# Side-chain swaps in a minibinder against a gamma-glutamylcyclotransferase

The binder covered a patch on the gamma-glutamylcyclotransferase of Lacimicrobium where a helix leads through a loop into a strand, with the C-terminal tail nearby. The structures were models, and every effect on binding was computed from them rather than measured.

Target: MHNNADKCFYFAYGSNMSFQRIGARISPIQRVGVAQLLGFALKFHKVGRDGSAKGNAWCTGEEADSLWGVLYQLEHSQLEELDKIEGKGQGYDRRTVAVYQGPERVETQIYVATHIDDSLRPFDWYLHHVLSGARQNNLPVEHQNLIVQTTSIEDPDRDRYHREVSIYDNL

Starting binder: QIFYFLSKYYNMDDADIQFYAYNLIEVFGVKGFSDEEMKEILKENYGIEDEEIYKKIIKKVKEILKQQ

Structure prediction before any mutation:
């Protein structure tokens, strides 16, 4: 290997913060660590294909606001695969933003919602993924509490619920 | 050879150790592998070449598999 010239950064702030979930979707990838996107907040209002809300990076414009997440380093081909998984052009778009690991500024790819509905709620298993990832990565307790306090709804498809959370059965 | 080192490589935290341990188990299926087989996977796929980091990751793998 000559260097990391063929790699790029990806900032996950939703369910892909979960070690098990991202590993099942895109692997191998390198974990860079926790970072924050200034002037943004986590909102659960992206319209999901299943009728539930998914996470979004919502620009507030307030420097005091911060969206915590996890930086990964991955291949450009893996980013193209992730685009398909995330439905780029079908509810999410990919953007370049700057995030901070302490004082270090890192340019990274992020997914942002193109279709939102504030009346929607996330399913219980989706919130479980986001919270699991936030805890696994030791995100600030204030950020974890915001996730815990999010109102979710029970997924009426119980087989889907079981399939989604079964990745944590080995904890 | 040109290596790009993030300062992170020498300062891996518990979340990094857990991340790589889960990847060894779930992505590479290392149940029953030797320590040397696991080290080779870490080197080849993640560029990890530090013996103390290997020990921490492999210890975590064994802890996770024992709980199964």
């Amino acid at each position: 290997m000559h260097n990391n010239a063929d790699k790029c950064f990806y900032f996950a702030y939703g369910s892909n913060m979960s070690f098990q979930r991202i590993g099942a979707r895109i692997s191998p990838i390198q974990r860079v660590g926790v970072a924050q996107l200034l002037g943004f907040a986590l909102k659960f209002h992206k319209v999901g294909r299943d009728g539930s809300a998914k996470g979004n990076a919502w620009c507030t414009g307030e420097e005091a606001d911060s969206l915590w997440g996890v930086l990964y380093q991955l291949e450009h081909s893996q980013l193209e695969e992730l685009d398909k998984i995330e439905g780029k052009g079908q509810g999410y778009d990919r953007r370049t933003v700057a995030v901070y690991q302490g004082p270090e500024r890192v340019e990274t790819q992020i997914y942002v919602a193109t279709h939102i509905d504030d009346s929607l709620r996330p399913f219980d298993w989706y919130l479980h993924h986001v919270l699991s990832g936030a805890r696994q990565n030791n995100l600030p307790v204030e950020h974890q509490n915001l996730i815990v306090q999010t109102t979710s709804i029970e997924d009426p498809d119980r087989d889907r619920y079981h399939r989604e959370v079964s990745i944590y059965d080995n904890l | 050879q040109i290596f790009y080192f993030l300062s992170k490589y020498y300062n891996m935290d518990d979340a990094d150790i857990q991340f790589y341990a889960y990847n060894l188990i779930e992505v590479f299926g290392v149940k029953g592998f030797s320590d040397e087989e696991m080290k080779e996977i870490l080197k080849e796929n993640y560029g990890i070449e530090d013996e103390e980091i290997y020990k921490k990751i492999i210890k975590k793998v064994k802890e996770i598999l024992k709980q199964q």

In this 68-residue design, the first reference, helix 2 lay against target F19, R31 and Y72, while helix 3 met target P28 through Q30. Each variant was built on the reference, the best design so far.

## 1. F3L

Binder F3, in helix 1, had no steady target contact. Leucine was predicted to be tolerated. The pose shifted, but L3 also stayed off the target.

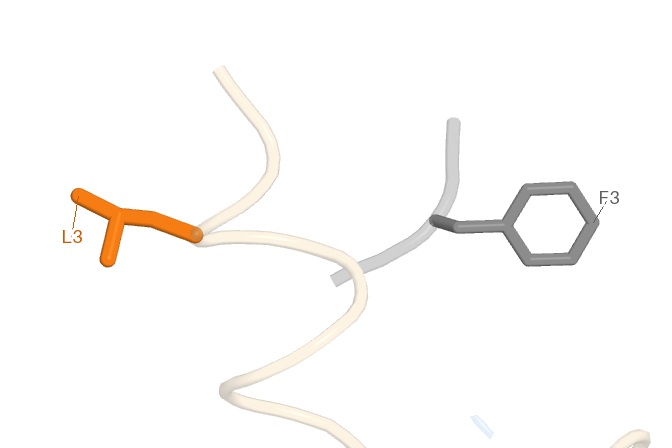
F3L, with the old binder overlaid on the new pose, the old side chain gray, the new one orange and no target residues (blue elsewhere) near enough to draw. Only one of the repeated predictions is pictured each time, with dashes for its possible hydrogen bonds; the text goes by what most predictions agree on, which may be fewer bonds.

## 2. F19W and Q67D

Binder F19, in helix 2, packed against target F19, R31 and Y72; Q67, in helix 4, had no lasting contact. The pair was computed to be highly unfavorable, and no reliable pose emerged. Tryptophan may have been too bulky, though the added acid could have contributed.

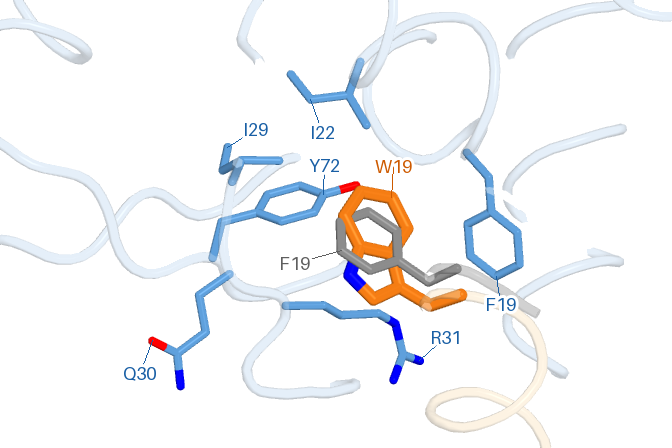
F19W beside target F19, I22, I29, Q30, R31 and Y72.

## 3. Q18L

In helix 2, binder Q18 rested on target F19. Leucine left predicted binding about the same. It covered the same ring, suggesting that this contact did not need an amide.

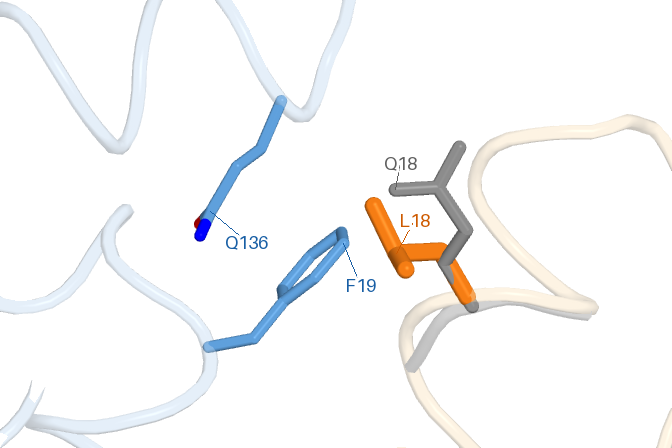
Q18L with target F19 and Q136.

## 4. Q18N

This swap shortened the same glutamine lying on target F19. By the model, the variant was about as likely to bind as the reference. N18 still reached the ring in a shifted pose, so the position seemed permissive.

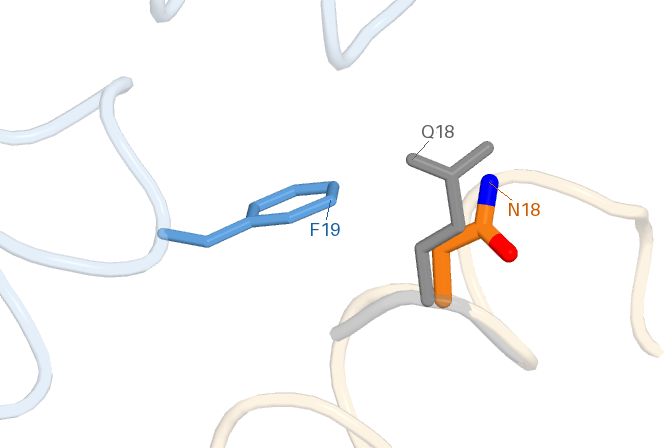
Q18N with target F19.

## 5. E26K

Binder E26, in helix 2, had no consistent partner on the target. Reversing its charge was predicted to strengthen binding greatly, and this variant became the reference. K26 hydrogen-bonded to the backbone of target I167, and as the pose shifted, binder Y22 traded target L171 for Q20. Lysine can donate to a backbone carbonyl where glutamate cannot, and it probably also suited the acidic target D169 nearby.

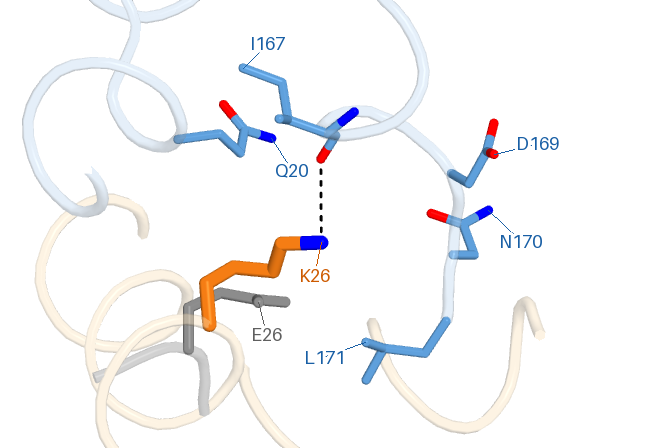
E26K with target Q20, I167, D169, N170 and L171.

## 6. D13P and Q68H

The binder's loop residue D13 formed a salt bridge with target R31. Terminal Q68 lay against target N170 and L171, hydrogen-bonding to the N170 backbone. Together the swaps were predicted to be severely damaging, and the model could not place the binder with confidence. Proline removes a charge and constrains the loop, a plausible cause, but neither swap was tested alone.

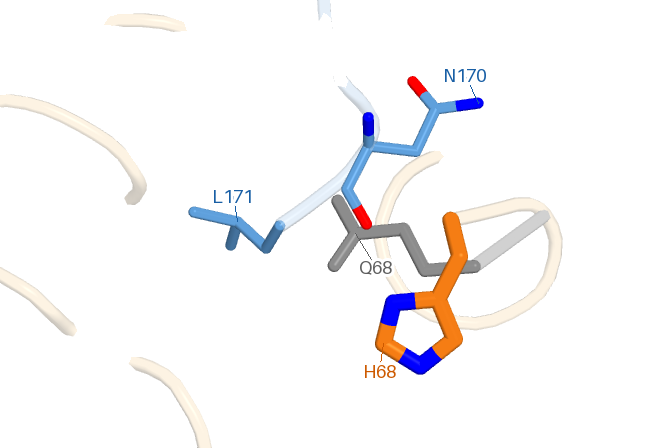
Q68H, overlaid on the earlier pose, with target N170 and L171.

## 7. S7N

Binder S7, in helix 1, made no persistent target contact. Asparagine was computed to be neutral, and it found no partner either.

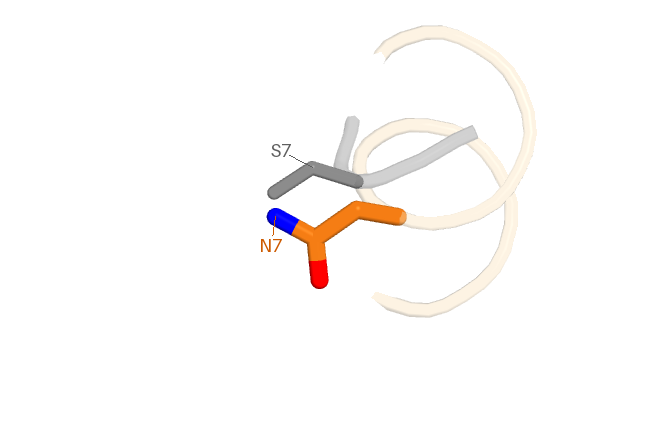
S7N, with no target residue close enough to draw.

## 8. I25S

From helix 2, binder I25 leaned on target L171. Serine made the variant far less likely to bind, by the model. No dependable pose was found. A small polar group probably could not replace the hydrophobic packing, whether against the target or within the binder.

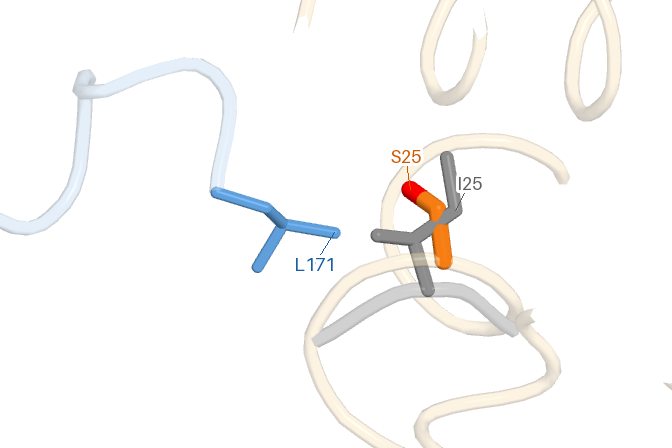
I25S, overlaid on the earlier pose, with target L171.

## 9. N23S

Binder N23, in helix 2, only grazed target G23 and S27. The swap was predicted to destabilize the complex severely, leaving its pose uncertain. Such faint contacts hardly explain this, though serine may have been too short for the space.

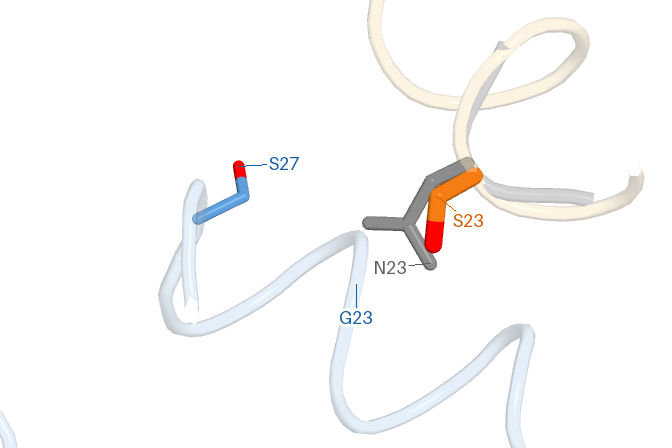
N23S, overlaid on the earlier pose, with target G23 and S27.

## 10. F19Y

This swap added a hydroxyl to the binder ring nestled against target F19, R31 and Y72. It was predicted to weaken binding sharply. Y19 kept those contacts and hydrogen-bonded to the target I29 backbone, but binder Q18 left target F19, and K26 lost its bond to target I167. As with tryptophan, the larger side chain may have fitted poorly, here disturbing contacts along helix 2.

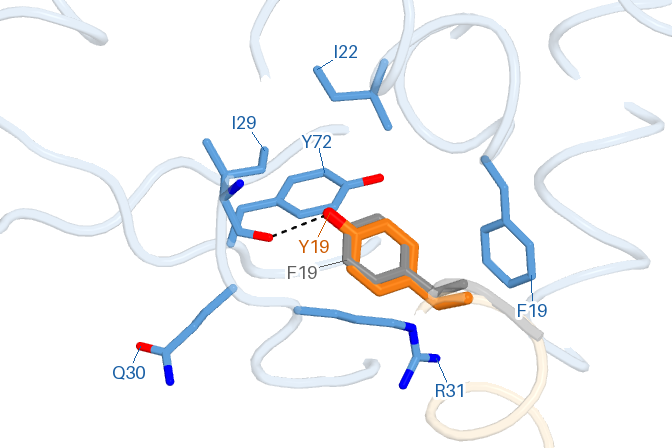
F19Y among target F19, I22, I29, Q30, R31 and Y72.

## 11. Y46F and Q68R

Binder Y46, in helix 3, packed on target P28 and I29 and made a backbone hydrogen bond with Q30; Q68 engaged target N170 and L171. The combination was predicted to be tolerated. F46 preserved all three contacts, suggesting the hydroxyl was dispensable. R68 retained only L171, while binder N23 gained a hydrogen bond to target S27, so small effects may have cancelled.

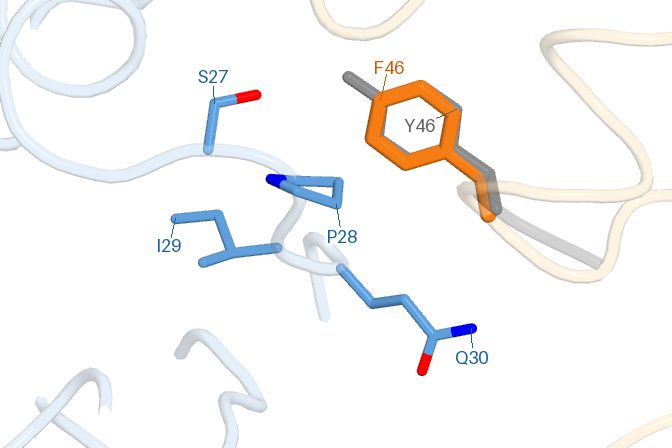
Y46F with target S27, P28, I29 and Q30.

## 12. K8W

Binder K8, in helix 1, lay on target V32 and hydrogen-bonded to its backbone, close to the like charge of target R31. Tryptophan was computed to be unfavorable. W8 merely brushed R31 and V32, so losing the bond and packing apparently outweighed any relief from repulsion.

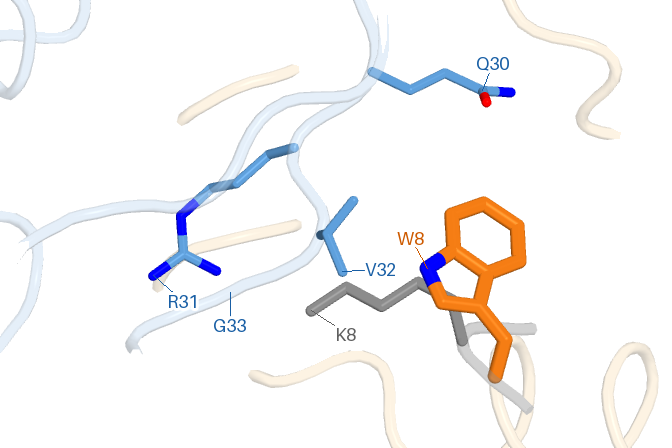
K8W with target Q30, R31, V32 and G33.

## 13. F5N

Also in helix 1, binder F5 touched target M1, Q30 and Q73. Predicted binding scarcely changed with asparagine. N5 held no steady contact and binder K8 stopped packing on target V32, which suggests that this packing was peripheral.

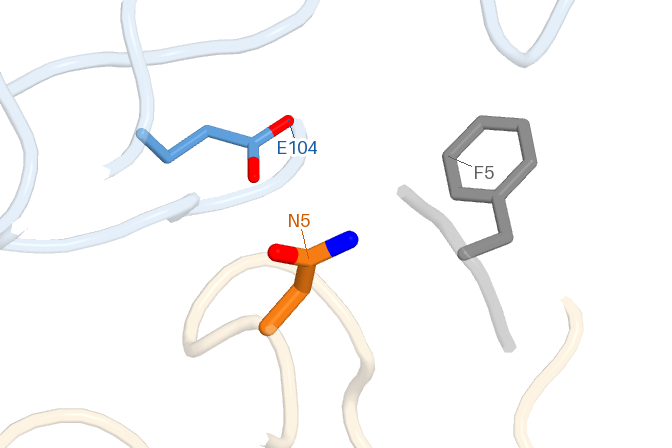
F5N, with the old binder overlaid on the new pose, and target E104.

## 14. I2L and Q18L

Near the binder's N-terminus, I2 just skimmed target N4, while Q18 sat on target F19. The two leucines were predicted to be advantageous, and both were carried into the new reference. L2 had no stable contact, and L18 packed on target F19 and Q136; binder Y20 lost its hydrogen bond to the target R31 backbone. Broader packing may have helped, but Q18L alone had been neutral on the starting design, so neither swap could take the credit.

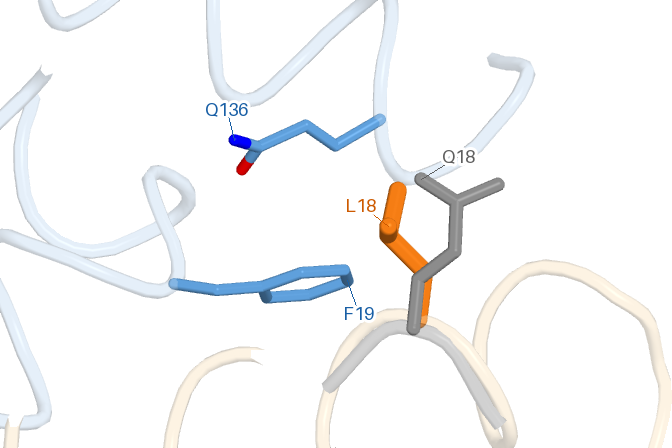
Q18L with target F19 and Q136.

## 15. V27G

Binder V27, in helix 2, fitted against target G23 and S27. Glycine was predicted to weaken binding. G27 hardly reached either residue, although binder Y22 and K26 gained contacts with target Q20, and N23 with target S27. Removing the side chain probably left a gap and loosened the helix.

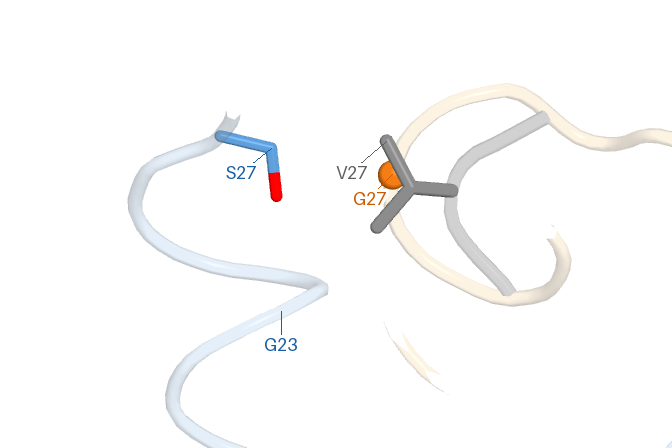
V27G with target G23 and S27.

## 16. V27L

Here the valine against target G23 and S27 was enlarged. By the model, this variant was less likely to bind. L27 touched only G23, and the pose shifted. Binder D16 and Y20 gained contacts with target R31, and Y22 with L171, but L18 lost target Q136 and K26 its bond to target I167. With glycine also unfavorable, the site seemed to need something of valine's size.

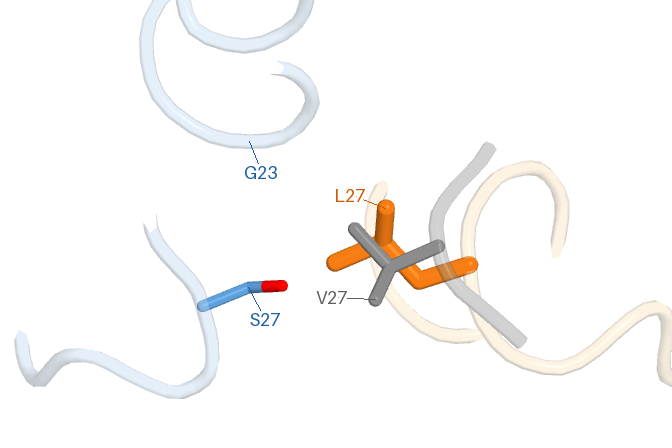
V27L with target G23 and S27.

## 17. N23Q

Binder N23 now made only a glancing contact with target S27. Lengthening it by one methylene was predicted to stabilize the complex, and the swap was kept. Q23 hydrogen-bonded to the backbone of target F19, and binder K26 gained packing on target Q20. Reach was the likely reason, consistent with the poor result for the shorter serine.

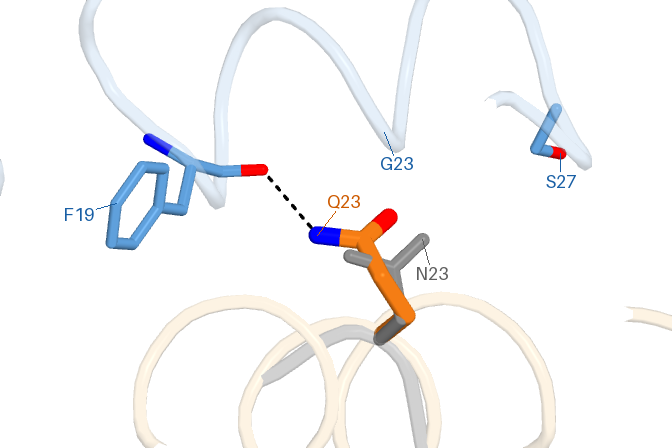
N23Q with target F19, G23 and S27.

## What this target wants from a binder

The last variant was the best overall, carrying I2L, Q18L, N23Q and E26K. Its interface was confidently modelled, and it was predicted to bind far better than the start.

Final binder: QLFYFLSKYYNMDDADILFYAYQLIKVFGVKGFSDEEMKEILKENYGIEDEEIYKKIIKKVKEILKQQ

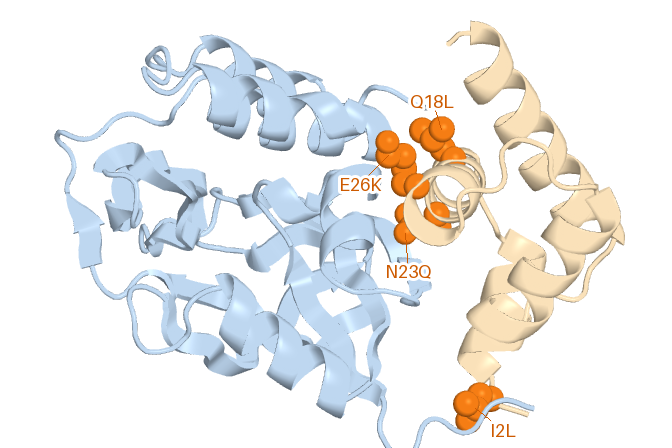
The final complex, with the target pale blue, the binder pale orange and the changed side chains as orange spheres.

The predictions favor an interface carried by binder helix 2. They call for phenylalanine at 19, against target F19, I29, R31 and Y72; glutamine at 23, reaching the target F19 backbone; a hydrophobic residue such as isoleucine at 25; lysine at 26, bonding to the target I167 and D169 backbones; and compact valine at 27, against target G23 and S27.

Around that core, they support keeping binder K8 on target V32 and an aromatic ring at 46 over target P28 and I29. Binder D13 and D16 retained salt bridges with target R31, though neither was tested alone. Binder positions 3, 5, 7 and 18 appeared more forgiving.

The predictions argue against enlarging binder F19, putting serine at 23 or 25, resizing V27, or placing tryptophan at 8. A new hydrogen bond, as F19Y showed, did not guarantee better predicted binding when other contacts were lost.